Designing a minibinder against sarcosine oxidase subunit gamma

Our target is sarcosine oxidase subunit gamma from Sphingomonadales, possibly just one domain of it: MSDISPLQRIAPKAVLVQGKTVRLASLSGLGIAKLQVWPDNPDAWFARALGVVAPTALTEIESAPVSIAWMAPGEWLVIGPETDVERLRQRSADAAGAFGLMVDITHGRTVFELSGSGARNVLAAHSPLDFGDTAMPVGTACRSLLSDAGFFISRRPDRDGEPCFRLIVDQTMADYAARMLRATISGDIL

Our starting point is a 91-residue minibinder: LAEFLRELEEADGATLLEGLDEFGEVLEEIRERFLKRGLISERYLSSAESSIDAFKAASDDDDDDDEYDRAFSKLRRHFRFARFYVENYLD

The predicted pose of the binder on its target:
């Protein structure tokens, strides 16, 4: 039970780029829902609907089989296997009152995984975030820019002892984001 | 504040030069609000400050058009990043 999260093993991967120190892959079969909660203190809603405490600013929590990430004031993302996210969305509508709504946004997003000892350097070439362990430990999630593309990034548990990041981008910007990352990986012999 | 940064993104060199002191003040606000939270790195802030200095230097007595164009391009990228944080984390 000290193994990698079941969520990480369930999501199918397609390697897009394999460099010396970094790998870019796309993930499929993931569902993504945006959660809006109206009350200023969302914990009652989260407890009733999801059985957890609401993630605080810039954090992502694990609530197998999904993860839940704070995105903005009053807004969270729920990410996991597509069927599990849909089941949770339906159950929360049945159990929770009128003060929260979970909207499926899966088909408007593309999910990448960037991992390896070179992952931070690749990201830093395109984003103003601090990707170091002090600023972005495991369980950190936030919005930023990858060059011209907005993205939502999570620091995931390490893969094979190396840093691992999950990137969520708008579907219309996914090809651009992949090209920018590929260009840096291919141009950087790290 | 986002509108100011958007105007700088579209400005010509003379207009941009006039706005750089105000942009420097915006960068200080971004540092104060976001650096300790990890939303922005010291590397980015240093790069943005250097880009301001490089553009001012290239604009004064420098006849090197390539240096001017590079400084201009870097600065516009920093305006875009700053505007993103203003739009997404200050409102």

The site takes in the target's helical Ala124, a loop bearing Pro128 and Asp130, a strand from Cys142 to Leu145, and loop residues Leu58, Ser147 and Asp148. The binder meets it with the loop around position 41 and its third and fourth helices. Every residue we substitute is the binder's, and the partners it touches are the target's. All structures and outcomes here come from a prediction model and may not reflect real binding. We compare each variant with the parent, the best design so far.

1. We begin with I52T+F81Q+Y85V. Ile52 has no steady contact, Phe81 rests on the target's Pro128 and Leu145, and Tyr85 lies against Pro128 while hydrogen-bonding to Ser144. The combination is predicted to yield a much looser binder. Gln81 bonds to the His126 backbone, but the Leu145 contact and Ser144 bond disappear. Removing both aromatic rings together may cost too much packing.

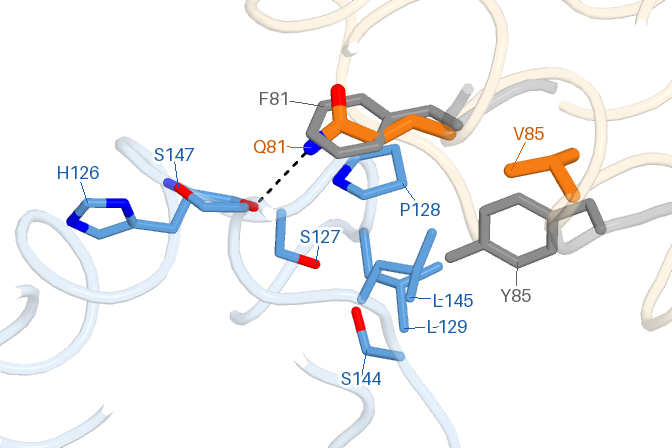
F81Q and Y85V near the target's His126, Pro128, Ser144 and Leu145, with old side chains gray, new ones orange and target residues blue. The close-ups each come from a single predicted structure, whose polar contacts are dashed; only those that persist from model to model count as bonds in the text.

2. Next comes Y44S+F84Y+N88I. Tyr44 touches the target's Pro128, Phe84 covers the strand from Arg143 to Leu145, and Asn88 hydrogen-bonds to Arg143. The expected hold is neither tighter nor looser. Ser44 still meets Pro128, Ile88 keeps only packing against Arg143, and Tyr84 bonds to the Ser144 backbone, perhaps offsetting the lost bonds. The parent stays.

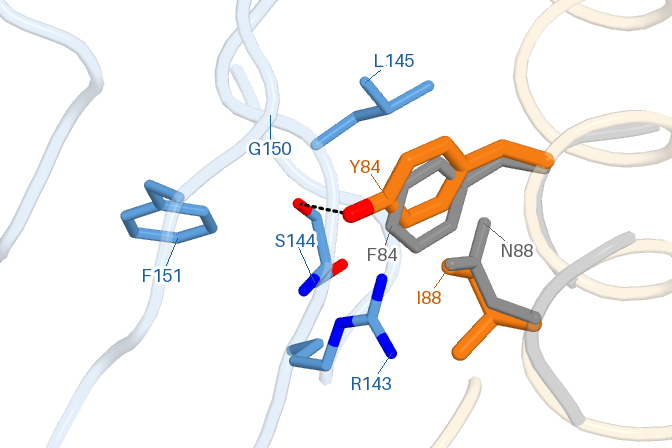
F84Y and N88I beside the target's Arg143, Ser144 and Leu145.

3. Now take S41H+R43F+Y44F. Ser41 hydrogen-bonds to the target's Pro128 backbone and touches Asp130, Arg43 bonds to the backbones of Ala124 and Ser127, and Tyr44 leans on Pro128. Introducing these substitutions should lower binding sharply. No reliable pose emerges. Histidine may crowd the close backbone pairing, and phenylalanine cannot supply arginine's hydrogen bonds.

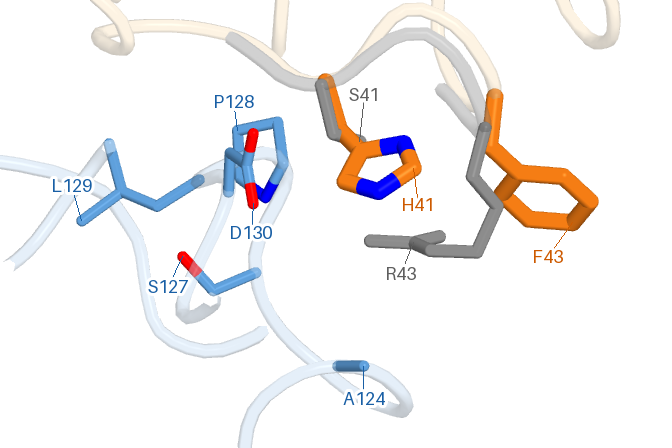
S41H and R43F near the target's Ala124, Ser127, Pro128 and Asp130.

4. S41Q+F84W+N88Y enlarges the serine beside the target's Pro128 and two residues facing its Arg143 strand. The variant's predicted affinity decreases steeply. Its placement becomes uncertain, possibly because the extra bulk keeps the surfaces apart.

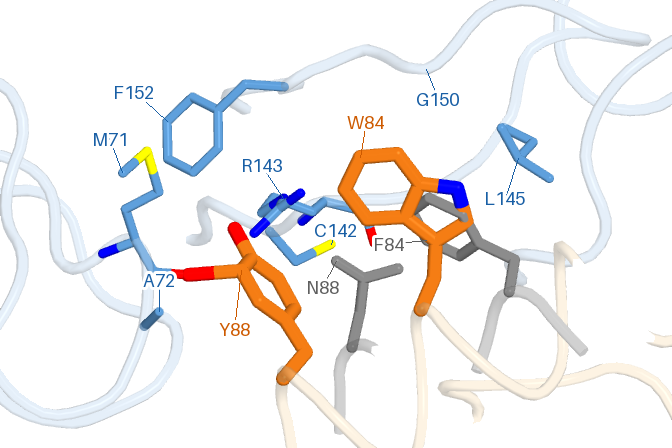
F84W and N88Y near the target's Cys142, Arg143 and Leu145.

5. I40Y+S41Y alters Ile40, which grazes the target's Pro128 and Asp130, and the backbone-pairing Ser41. Set against the parent, its modelled binding is far inferior. The complex is no longer well defined, suggesting that adjacent rings do not fit where these loops meet.

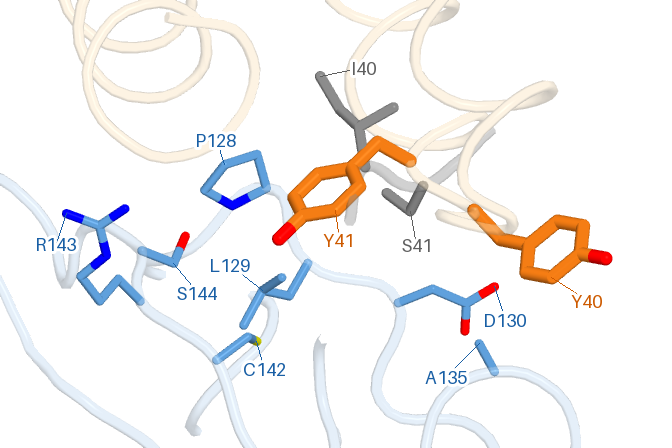
I40Y and S41Y, overlaid on the parent's pose, near the target's Pro128, Leu129 and Asp130.

6. In G38S+R43E, Gly38 only brushes the target's Leu129, Asp130 and Ala135, while Arg43 bonds to the Ala124 and Ser127 backbones. Against the parent, the pair likely loses on binding. Neither new residue keeps a steady contact. Glutamate cannot donate hydrogen bonds to backbone carbonyls, and serine may restrict a turn that glycine allows.

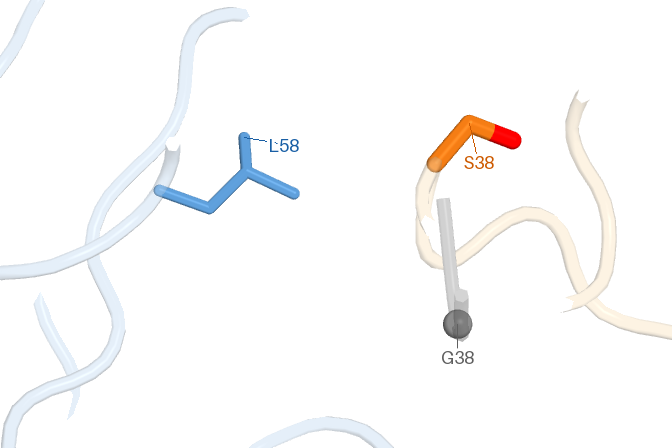
G38S and the target's Leu58, with the old binder overlaid on the new pose.

7. Consider S41N+F81L+Y89F. Ser41 pairs with the target's Pro128, Phe81 covers Pro128 and Leu145, and Tyr89 bonds to the Arg143 backbone. We get what is predicted to be a far looser binder. Asn41 keeps the Pro128 bonds but leaves Asp130, Leu81 and Phe89 hardly reach the target, and the binder's Tyr85 loses its Ser144 bond. The fourth helix seems to lose much of its grip.

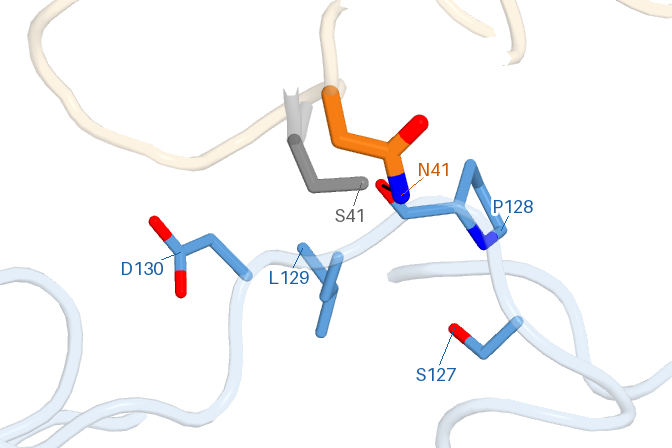
S41N beside the target's Pro128 and Asp130.

8. The next change is Y44W+F72L. Tyr44 sits on the target's Pro128, and Phe72 has no lasting contact. The computed effect is a tighter hold. Trp44 stays on Pro128, Leu72 stays clear of the target, and the binder's Phe81 now also touches Ser147. Tryptophan's broader ring plausibly covers proline better, though Leu72 could contribute indirectly. This variant becomes the parent.

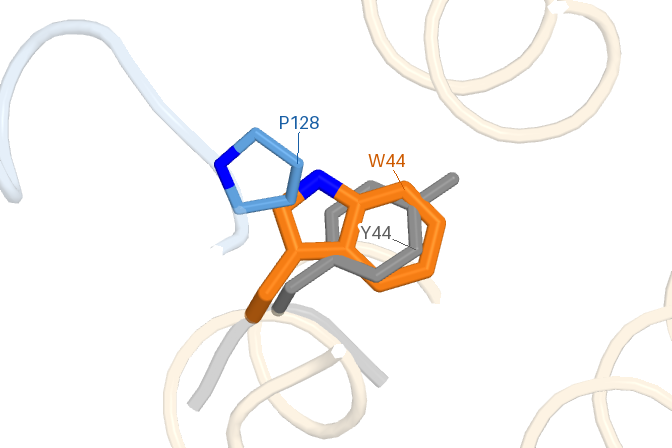
Y44W against the target's Pro128.

9. We turn to I40F+R43P+R77K. In this parent, Ile40 contacts the target's Pro128, Arg43 grazes Ala124, and Arg77 grazes Ser147. Introducing the trio is expected to lower binding greatly. No dependable pose remains. Proline may distort the third helix, and phenylalanine may crowd the loop.

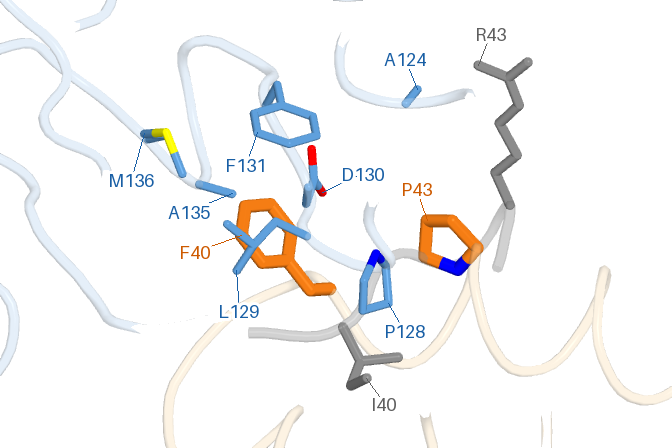
I40F and R43P, overlaid on the parent's pose, near the target's Ala124, Pro128 and Asp130.

10. S47D+E49R+F81Q changes two third-helix residues without steady contacts, along with Phe81, which touches the target's Pro128, Leu145 and Ser147. Predicted affinity is roughly maintained. Gln81 retains only Leu145, and the new charged residues find no partner. The contacts do not explain the tie, and we keep the parent.

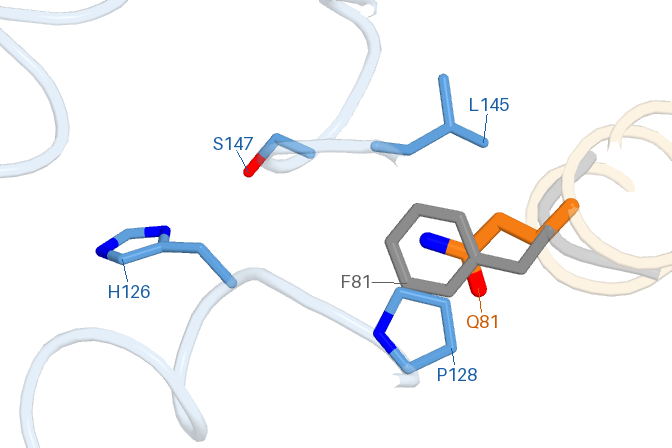
F81Q near the target's His126, Pro128, Leu145 and Ser147.

11. Now we try W44H+S47D+Y85T. Trp44 and Tyr85 both rest on the target's Pro128, Tyr85 also bonds to Ser144, and Ser47 has no steady partner. Compared with the parent, modelled binding is superior. His44 keeps Pro128 and bonds to the Ala124 and Ser127 backbones, while Asp47 and Thr85 make no stable contact. Those bonds, with new packing of the binder's Arg80 on Leu145, may outweigh the contacts lost. We carry all three substitutions forward.

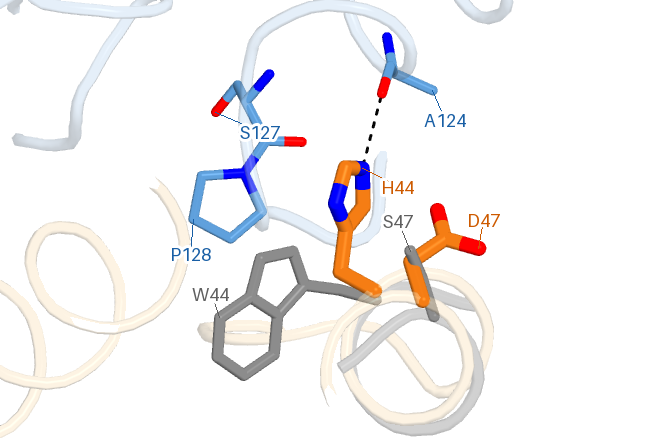
W44H and S47D near the target's Ala124, Ser127 and Pro128.

12. S41H+H44L+Y89K replaces the serine paired with the target's Pro128, the newly bonded histidine, and Tyr89, which now lies on the target's Leu58 and Trp70 while bonding to Arg143. It likely loses on binding by a wide margin. The pose is unresolved. Leucine cannot make histidine's bonds, lysine brings positive charge toward Arg143, and position 41 is again enlarged.

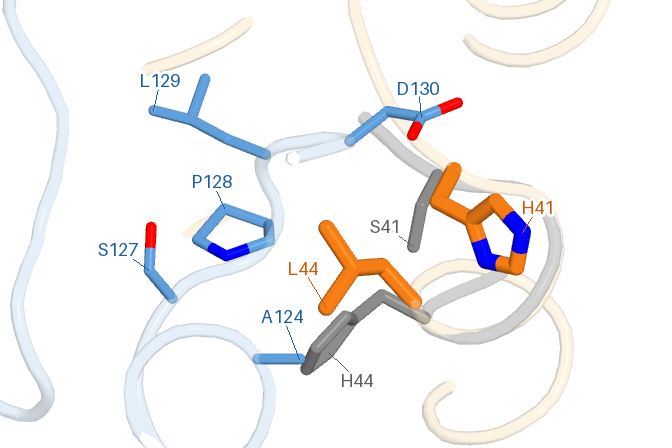
S41H and H44L, overlaid on the parent's pose, near the target's Ala124, Ser127, Pro128 and Asp130.

13. Next is G38A+F84Q+N88T. Gly38 now pairs backbone to backbone with the target's Asp130, Phe84 covers the strand, and Asn88 bonds to Arg143. Together these substitutions yield a much looser binder in the prediction, with no trustworthy pose. Alanine may strain the turn, and glutamine offers the strand no flat hydrophobic face.

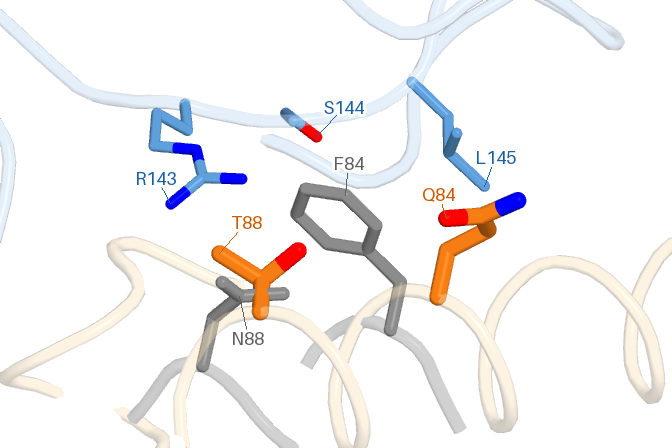
F84Q and N88T beside the target's Arg143, Ser144 and Leu145.

14. With R80E+F84E, we change Arg80, which touches the target's Leu145 and forms a salt bridge with Asp148, and the strand-covering Phe84. The expected hold is far looser. The binder finds no definite position. Glutamate at 80 probably repels Asp148, while at 84 it puts charge against hydrophobic Leu145.

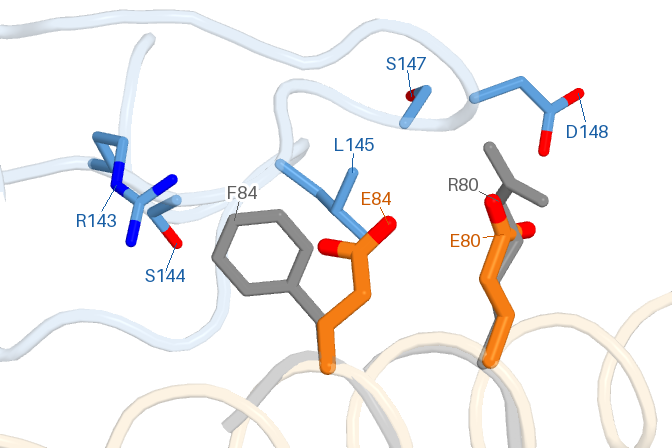
R80E and F84E, overlaid on the parent's pose, near the target's Arg143, Leu145 and Asp148.

15. Then comes S41M+R43F+R77L. Ser41 pairs with the target's Pro128, Arg43 skims Ala124, and Arg77 now bonds to the Ala125 backbone. Introducing these should reduce binding severely. We cannot place the binder with confidence. Greasy side chains seem poorly matched to this exposed backbone, and methionine may be too long for position 41.

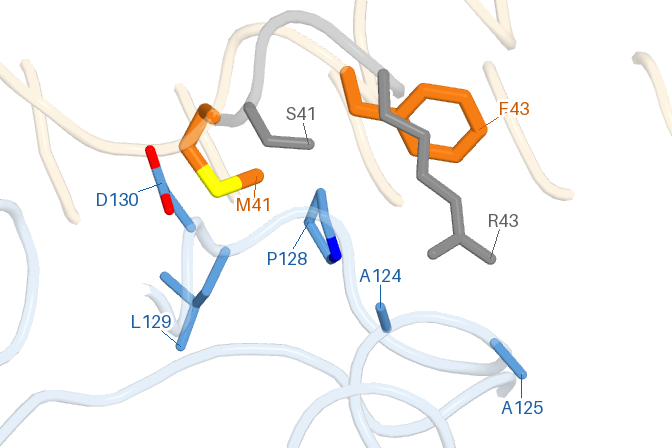
S41M and R43F, overlaid on the parent's pose, near the target's Ala124, Pro128 and Asp130.

16. L39M+Y89L changes two residues that lie against the target's Leu58, with Tyr89 also reaching its Trp70 and Arg143. The variant's computed affinity decreases greatly, and its pose is uncertain. Both replacements are hydrophobic, so shape and tyrosine's hydrogen bond may be what is missing.

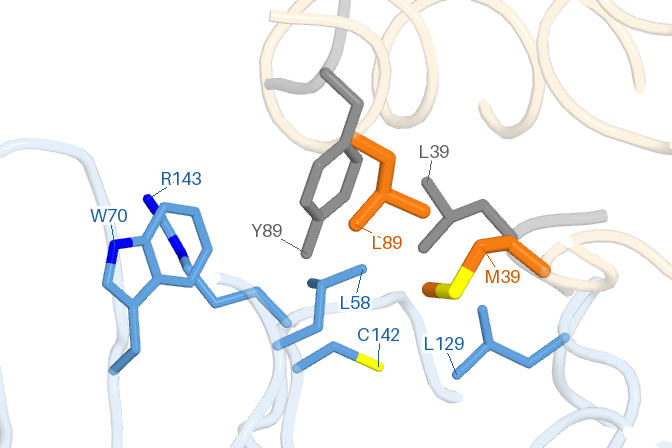
L39M and Y89L near the target's Leu58, Trp70 and Arg143.

17. In R43M+R77L+F81Y, the arginines sit by the target's Ala124 and Ala125, and Phe81 spans Pro128 and Leu145. Against the parent, predicted binding is far inferior. Tyr81 keeps that packing and adds a bond to the His126 backbone, but Met43 and Leu77 make no steady contact. Losing the arginines is the likelier cost.

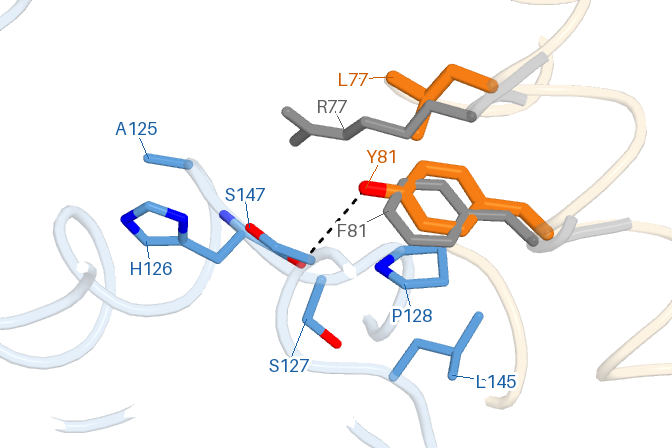
R77L and F81Y near the target's Ala125, His126, Pro128 and Leu145.

18. Now take I40V+H44W+F81Q. All three old residues touch the target's Pro128, with His44 also bonding to the Ala124 and Ser127 backbones and Phe81 reaching Leu145. This variant likely wins on binding. Val40 only grazes the target, and Trp44 keeps Pro128 without histidine's bonds. Gln81 preserves the packing and bonds to the His126 and Ser147 backbones, while the binder's Arg77 leaves Ala125 for a salt bridge with Asp148. This polar network may explain the gain, though F81Q accompanied a loss and a tie earlier, so context seems to matter. We keep all three.

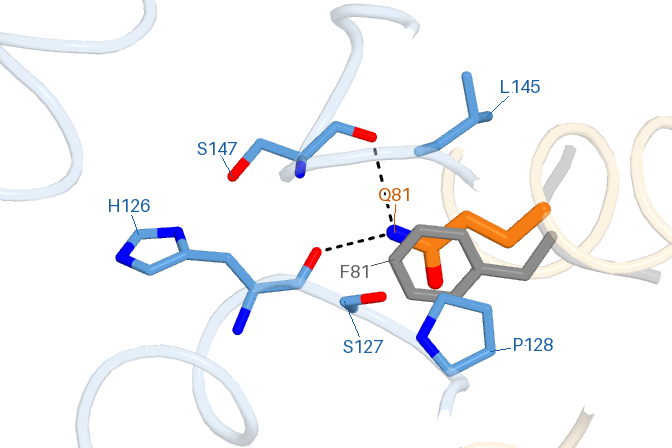
F81Q among the target's His126, Pro128, Leu145 and Ser147.

That variant is our best design. It carries I40V+Y44W+S47D+F72L+F81Q+Y85T relative to the start and is predicted to bind far better, with a confidently modelled interface.

Its sequence is: LAEFLRELEEADGATLLEGLDEFGEVLEEIRERFLKRGLVSERWLSDAESSIDAFKAASDDDDDDDEYDRALSKLRRHFRQARFTVENYLD

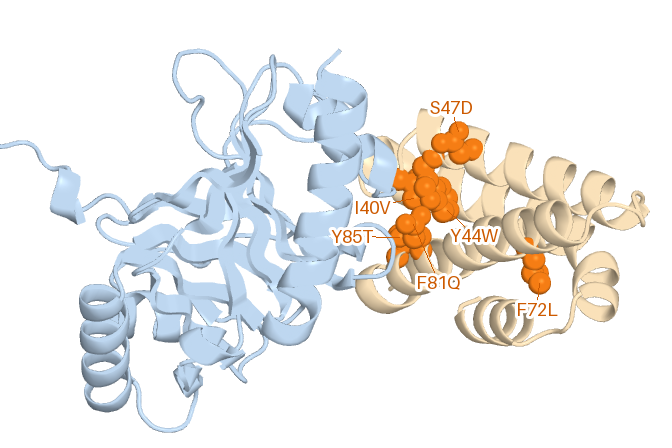
The final complex, with the target pale blue, the binder pale orange and side chains that differ from the start as orange spheres.

So what does this target want? Since substitutions always came in groups, these preferences are inferences. The predictions favor a compact binder loop, with Gly38 and Ser41 pairing with the backbones of the target's Asp130 and Pro128, and Leu39 on the target's Leu58. They favor tryptophan or histidine at binder position 44, over Pro128, and keeping Arg43 near Ala124.

Along the binder's fourth helix, they favor Arg77 and Arg80 facing the target's Asp148, and a residue at 81 that packs on Leu145, with glutamine able to add backbone hydrogen bonds. Position 84 suits phenylalanine or tyrosine across the strand, and Tyr89 serves to cover the target's Leu58 and Trp70 while bonding to Arg143. The binder's Asn88 and original Tyr85 appear more negotiable.

They disfavor rings at binder position 40, anything larger than serine at 41, hydrophobic replacements for Arg43 and Arg77, acids at 80 and 84, and giving up the tyrosine at 89.